Substitutions in a nanobody against a Microviridae nonstructural protein

The target is a nonstructural protein from unclassified Microviridae.

Target sequence: MEPQRKGIYAVRDLVADYILSGLIMENTDAPAIRAFHDALANPQSMLAQHPKDYVLLDLGEINLDTGVIIGATPIIIATGSSWLEQKERAEL

Starting nanobody, numbered sequentially along the chain: QVQLQESGGGSVQPGGSLTLSCAASGYTEYIAFMGWFRQAPGKENEGVAAINIHTGRTTYADSVKGRFTISRDNAKDTVYLRMNSLKPEDTAIYYCASISRISRRGWEADYWGQGTQVTVSS

Modelled complex:
Amino acid sequence: MEPQRKGIYAVRDLVADYILSGLIMENTDAPAIRAFHDALANPQSMLAQHPKDYVLLDLGEINLDTGVIIGATPIIIATGSSWLEQKERAEL
Amino acid sequence: QVQLQESGGGSVQPGGSLTLSCAASGYTEYIAFMGWFRQAPGKENEGVAAINIHTGRTTYADSVKGRFTISRDNAKDTVYLRMNSLKPEDTAIYYCASISRISRRGWEADYWGQGTQVTVSS
């Protein structure tokens, strides 16, 4: 049986310069970006208050069969600025 | 549920230039990376160039660095591959792809275009 692996993602607060608590595990970038966008769109979330302050990072992966985590240099895969820009273009 | 359409392929002499285009449609809002792959006859598919559509950061295969440039126009959901100083070794079918994740194992393509032929002949 092929090992089950997932990407590990997290939101970084660019102003506070740290990663928010709570990791996101998803097989690919798309569902992680969706979760990030949903948080940006939720008026009750702190991400929605300052969307340009946040980015979504890919941090590595976890092997679900063994529990081994392999980290990587963080990669930005989505930004609050890009989301806001796209939202504002749709409204014009 | 992403549709990709390449254009701009053709025949060119060595040293010539071509620009490929890839228009994306459908559920594109959750894509972080788009890129180009190529397959020459009898060879395996290889990644050529990728761009992070949110940051603009680019990555190139060593064989094309300095000659090819990937760029984006997010307003049109389009990426471009400008290919300069073309060589016969660049002859291949070029595929646009959405990249579902970039990891230590490489570029994991999710959706593919139909491909466009580039032929460099002397």

All structures and binding outcomes here are computed rather than measured.

The first variant, S100A, changes a CDR3 serine that rests on target Thr28 and shares a backbone hydrogen bond with target Asp29. Computed binding goes up, making this the incumbent, the best design so far. Alanine keeps both contacts, so the hydroxyl seems dispensable, although the contacts do not explain the gain.

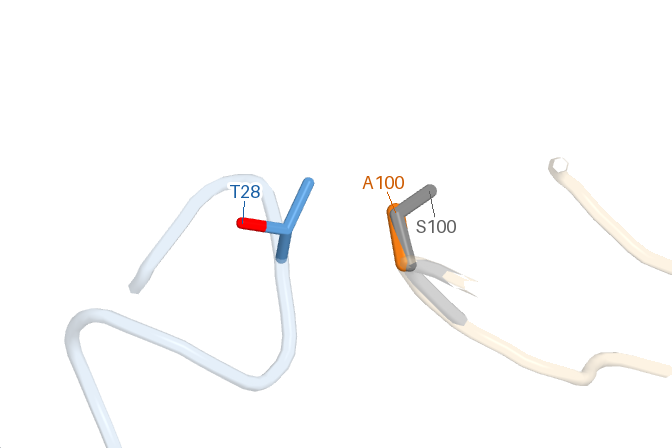
S100A beside target Thr28, with the old side chain gray, the new one orange and target residues blue. Throughout, dashed lines are the polar contacts of just the one model drawn; some don't hold up in repeat predictions, and the text doesn't count them.

H54I/R104P replaces a CDR2 histidine that packs against target Ile77, Ala78 and Ser82, hydrogen bonding to Ile77 and Ser82, and a CDR3 arginine lying on target Ile70. The pair ranks better and is carried forward. Binder Ile54 touches target Ala78, while the proline has no steady partner. The histidine's hydrogen bonds appear unnecessary, but neither substitution can be credited alone.

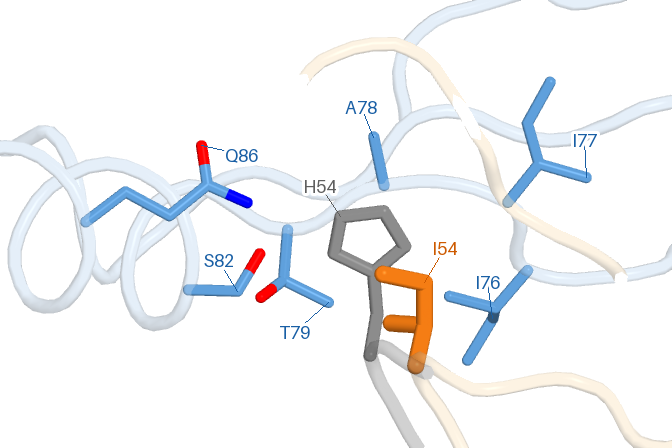
H54I with target Ile77, Ala78 and Ser82.

In CDR1, E29F alters a glutamate that grazes target Ile33, His37 and Gln86. The variant is expected to be a weaker binder and is dropped. The ring settles against target Gln86, whose polar side chain may offer a large hydrophobic group little reward.

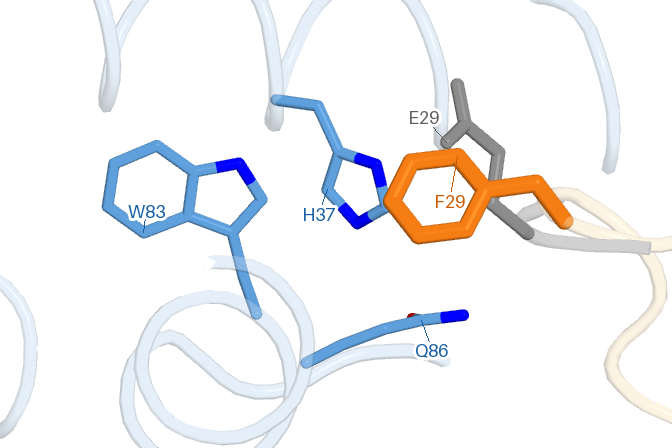
E29F near target His37, Trp83 and Gln86.

Y30E/I54N/R101V involves all three binding loops. Binder Tyr30 lies along target helix residues Ala30, Ile33, Arg34 and His37, and binder Ile54 meets target Ala78. Binder Arg101 forms salt bridges with target Asp58 and Glu61 and hydrogen bonds with Tyr9 and Gly60. Computed binding falls sharply, and no reliable pose emerges. Lost packing and lost charge pairing could both contribute.

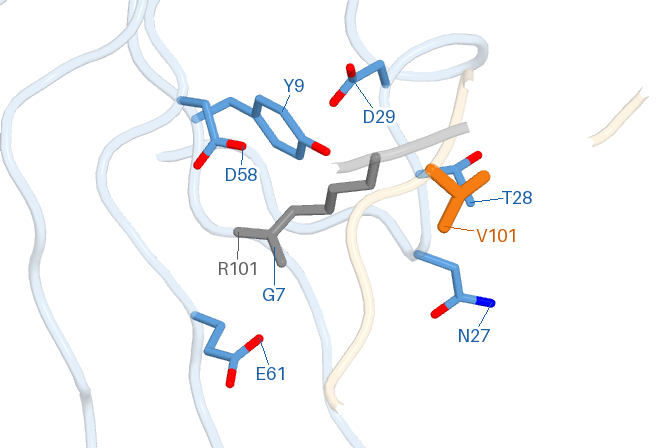
R101V, overlaid on the earlier design's pose, with target Tyr9, Asp58 and Glu61.

I102R puts a positive charge where the binder's isoleucine only brushes target Asp58. The ranking is essentially unchanged, so the incumbent stays. The arginine forms a salt bridge with target Asp58, bonds to the backbone of Asp58 and Thr73, and lies against Ile75. However, binder Arg101 gives up target Asp58, Tyr9 and Gly60 while gaining a bond to Asn27. The neighboring arginines may compete, offsetting the gain.

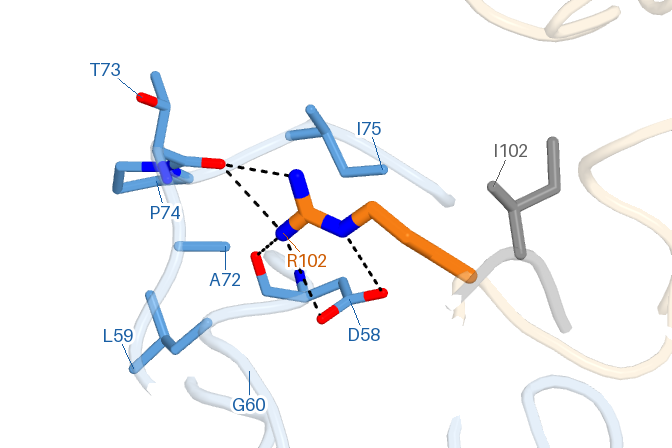
I102R with target Asp58, Thr73 and Ile75.

Y30G/R101H exchanges the tyrosine on the target helix and the arginine bridging target Asp58 and Glu61. It ranks far worse, with no dependable model of the complex. Glycine has no side chain to pack and histidine is short and mostly neutral, so either could be responsible.

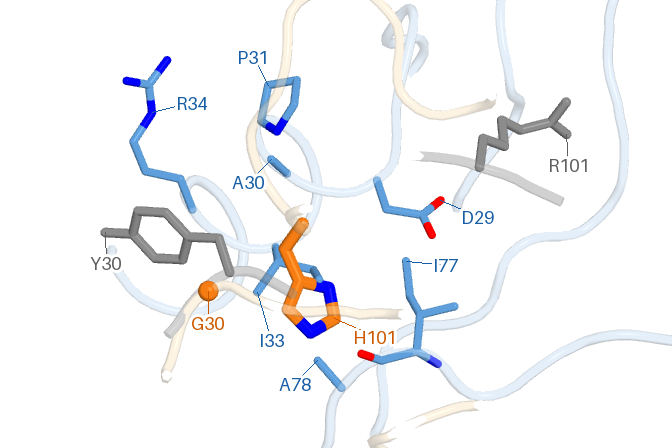
Y30G/R101H, superimposed on the earlier design's pose, near target Asp29, Ala30, Ile33 and Arg34.

F33R/T55S/R101N changes the same arginine, a phenylalanine touching target Ile75 and a threonine touching target Ile76. The combination is predicted to be severely damaging, and its placement is uncertain. Plausibly, it removes charge from an acidic site while adding charge beside a hydrophobic strand.

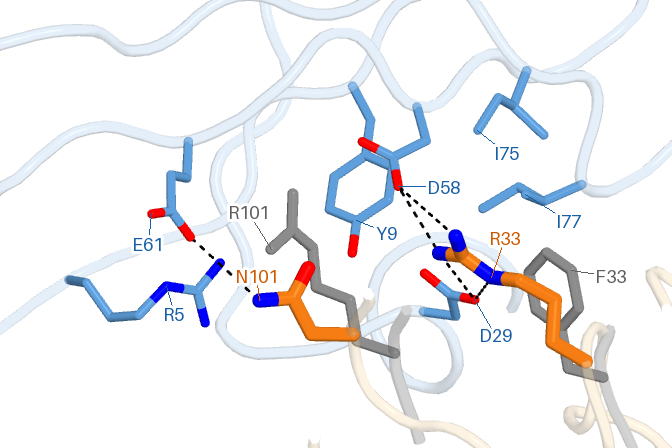
F33R/R101N with target Asp58, Glu61, Ile75 and Ile77.

E29Q/I53L/I102R concerns lightly engaged positions: the glutamate skims the target helix, binder Ile53 has no consistent contact, and binder Ile102 just reaches target Asp58. Computed binding rises, and all three substitutions enter the incumbent. The glutamine and leucine remain peripheral. Binder Arg102 now pairs with both Asp29 and Asp58 of the target, while binder Arg101 shifts toward target Asn27 again. The added salt bridge may help, but I102R alone made little difference, so its companions seem to matter.

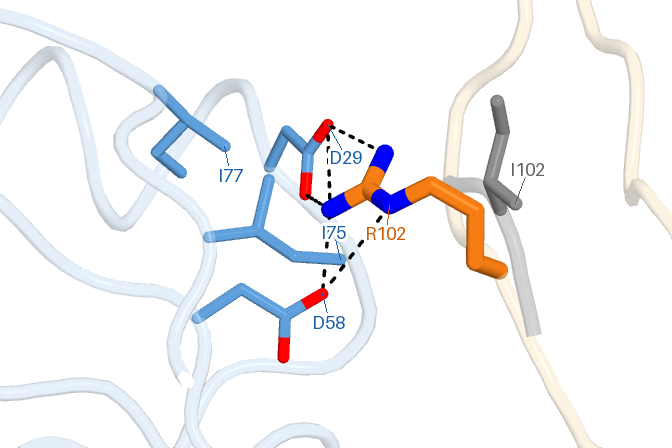
I102R among target Asp29, Asp58, Ile75 and Ile77.

I54F/A100R/P104K enlarges an isoleucine on target Ile77 and Ala78, an alanine on target Thr28 and a proline that now touches target Ile70. A much weaker binder is expected. Although the phenylalanine reaches more of the target, binder position 100 loses its backbone hydrogen bond to target Asp29, and binder Arg102 loses its salt bridge there. A bulky residue at 100 may disturb this close approach.

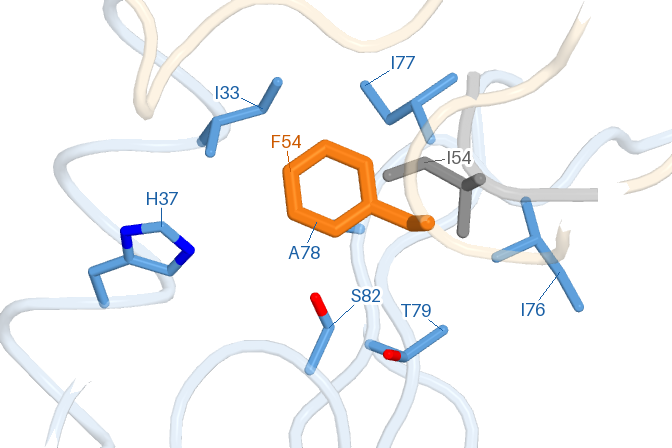
I54F with target Ile33, Ile77, Ala78 and Ser82.

Y30F/S103G/R105Y alters the tyrosine on the target helix, a serine grazing target Glu61 and an arginine that pairs with Glu61 beside target Arg5. This variant ranks far below the incumbent. Phenylalanine preserves the helix contacts, but binder Tyr105 finds no steady partner, and CDR3 loses its salt bridge to target Asp29 and its packing on Ile70. That suggests trouble in CDR3, without clearing Y30F.

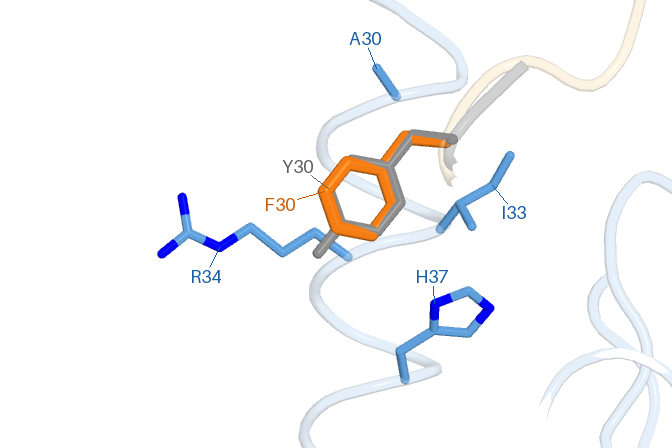
Y30F against target Ala30, Ile33, Arg34 and His37.

I54L/P104R swaps the isoleucine on target Ile77 and Ala78 for its isomer and restores arginine in place of the proline on target Ile70. Computed binding drops steeply. Leucine retains the packing and adds target Thr79. The arginine still touches Ile70 but sits near target Arg5, and binder Arg105 and Arg102 lose their salt bridges to target Glu61 and Asp29, respectively. Repulsion between like charges is a possible cause.

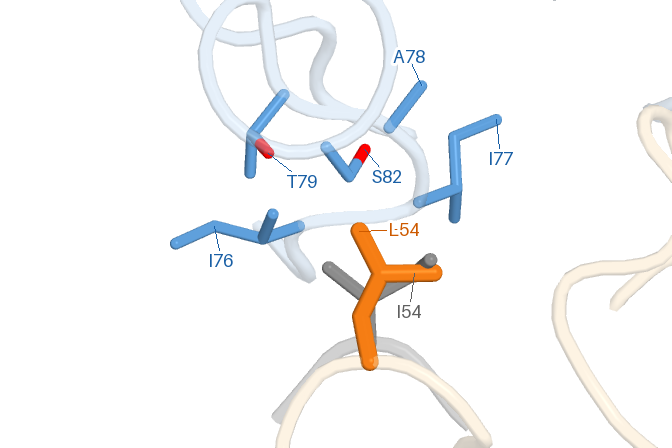
I54L beside target Ile77, Ala78 and Thr79.

Y30L/R101I puts aliphatic side chains in place of the helix-facing tyrosine and the arginine that now bonds to target Asn27 and Glu61. The pair is predicted to be highly damaging and yields no trustworthy pose. Hydrophobicity alone apparently cannot replace the ring, the charge, or both.

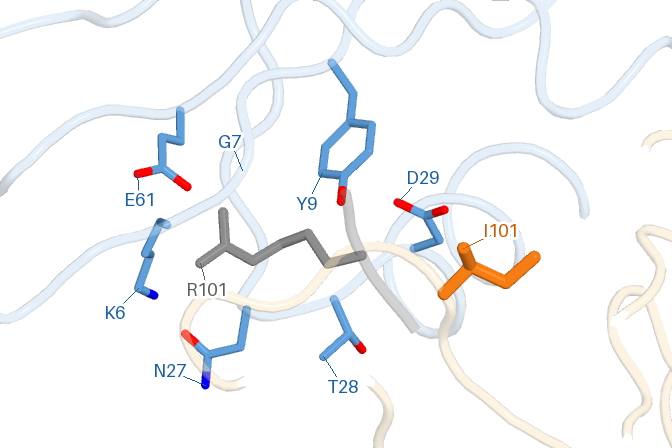
R101I with target Asn27, Thr28 and Glu61.

F33I/S103T/P104H changes the phenylalanine on target Ile75, the serine near target Glu61 and the proline on target Ile70. It is predicted to be advantageous and becomes the incumbent. The new isoleucine and threonine make only glancing contacts. The histidine nestles against target Arg5, Glu61 and Ile70, hydrogen bonding to Glu61 through both backbone and side chain. A mostly neutral, polar ring may suit this patch of mixed charge, though its contribution is not isolated.

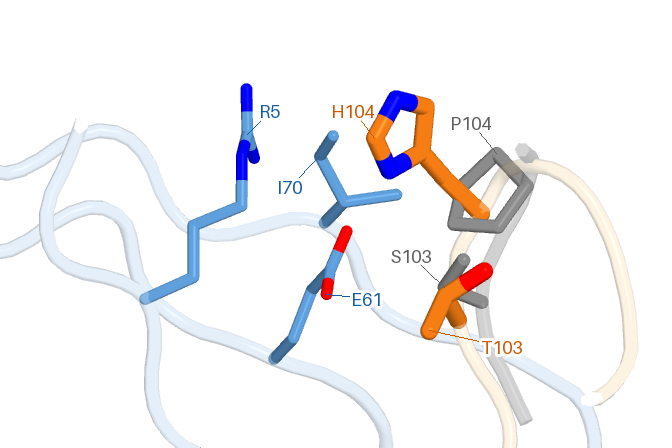
S103T/P104H with target Arg5, Glu61 and Ile70.

N52K/R101N/R102N replaces an asparagine bonded to the backbone of target Ile76 and the arginines paired with target Glu61 and Asp58. The variant ranks much worse and cannot be placed reliably. Removing both charges probably costs the loop its hold on the acidic residues, and the lysine may add to the harm.

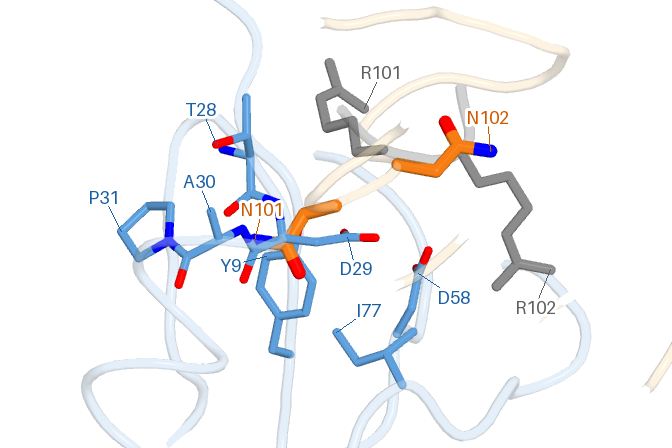
R101N/R102N, laid over the earlier design's pose, near target Thr28, Asp29 and Asp58.

R102I/H104P returns two binder positions to earlier residues, replacing the arginine on target Asp58, Thr73 and Ile75 and the histidine bonded to target Glu61. Computed binding goes down. Isoleucine and proline keep only the packing on target Ile75 and Ile70, respectively. Binder Arg101 recovers target Tyr9, Asp58 and Gly60, apparently too little to repay the lost polar contacts.

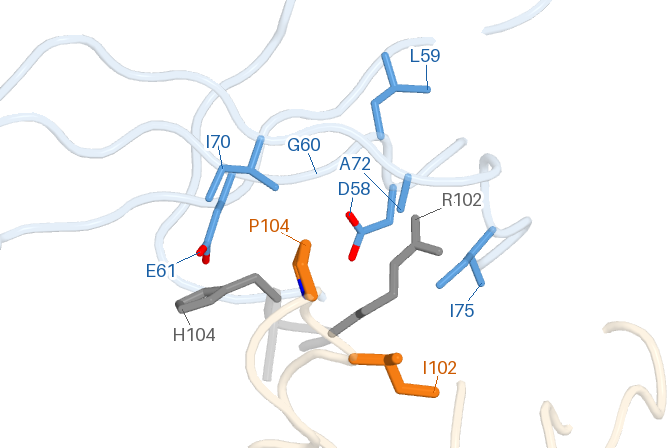
R102I/H104P with target Asp58, Glu61, Ile70 and Ile75.

A32G/I99F trims an alanine resting on target Ile77 and enlarges an isoleucine that scarcely meets target Asp29. The result is expected to be a far weaker binder, with no convincing pose. Added flexibility in CDR1 or crowding by the ring could be to blame.

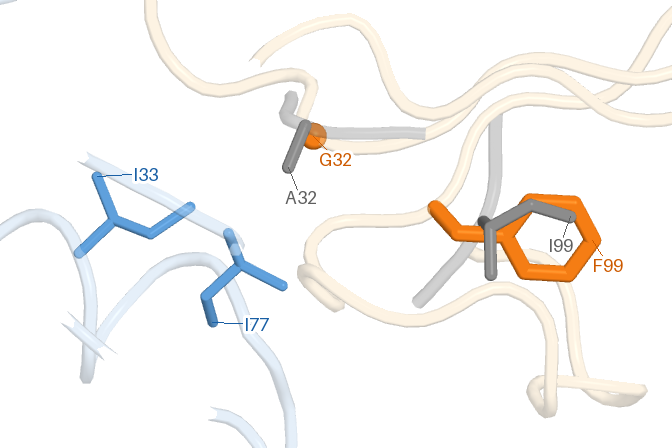
A32G/I99F, placed on the earlier design's pose, with target Ile33 and Ile77.

R101K/R102L/H104Q changes the arginines and histidine that engage target Asp58 and Glu61. It ranks far worse. Lysine pairs with target Asp58 instead of Glu61, leucine merely touches target Ile75, and glutamine keeps the backbone bond to Glu61 without the side-chain bond. The thinner polar network is a likely explanation.

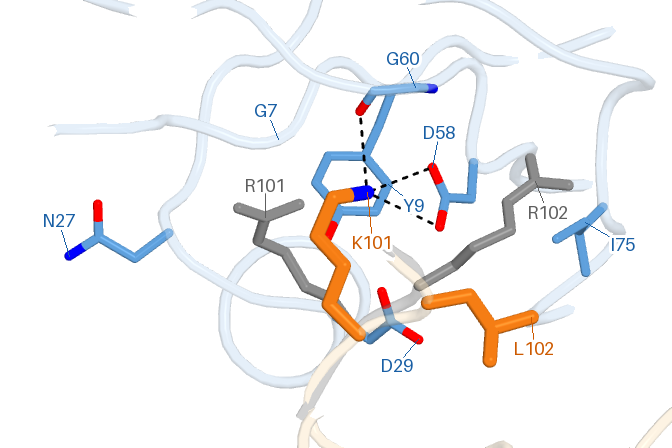
R101K/R102L with target Gly7, Asp58, Gly60 and Ile75.

R102V alone replaces the arginine that engages target Asp58, Thr73 and Ile75. The substitution is predicted to be damaging. Valine retains only the Ile75 contact, and binder His104 loses its hydrogen bonds to target Glu61, which pairs with binder Arg105 instead. In this setting, arginine at 102 seems to help position the loop as well as supply charge.

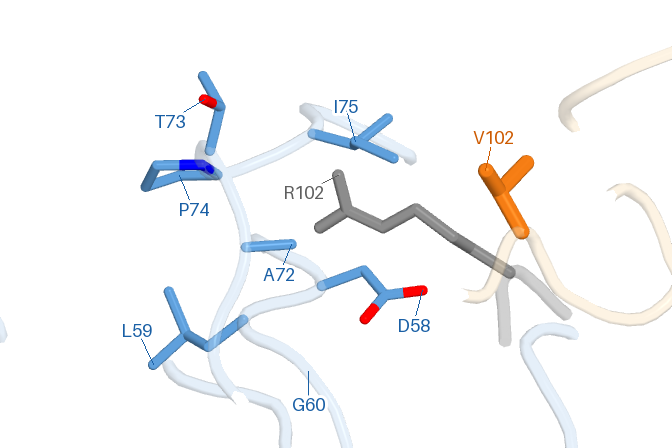
R102V beside target Asp58, Thr73 and Ile75.

The best design overall is the incumbent established by F33I/S103T/P104H. It carries E29Q/F33I/I53L/H54I/S100A/I102R/S103T/R104H relative to the starting nanobody, ranks far better than that design, and has a confidently predicted interface.

Final sequence: QVQLQESGGGSVQPGGSLTLSCAASGYTQYIAIMGWFRQAPGKENEGVAAINLITGRTTYADSVKGRFTISRDNAKDTVYLRMNSLKPEDTAIYYCASIARRTHRGWEADYWGQGTQVTVSS

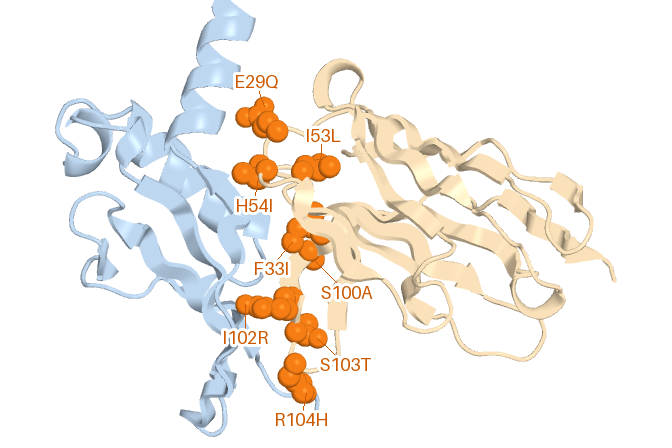
The final complex, with the target pale blue, the binder pale orange and side chains that differ from the start as orange spheres.

The predictions favor a binder whose CDR3 meets the target's acidic residues with arginines: Arg101 for target Glu61 and Arg102 for target Asp58, the latter's value depending on the surrounding sequence. They also favor a small alanine at binder position 100, where the backbone bonds to target Asp29, and a histidine at 104, beside target Arg5, Glu61 and Ile70. Elsewhere, binder Tyr30 covers the target helix, while binder Ala32, Ile54, Thr55 and Trp107 pack along the hydrophobic target strand from Ile75 to Ala78, and binder Asn52 bonds to its backbone.

The predictions disfavor every variant that replaces binder Tyr30 or Arg101, although neither is changed alone. Bulk at binder position 100 and lysine or arginine at 104 also look best avoided, again on evidence from combined substitutions. Single substitutions argue against phenylalanine at 29 and, in the final loop, valine at 102. New contacts appear most useful when they leave the loop's other salt bridges and hydrogen bonds in place or more than repay their loss.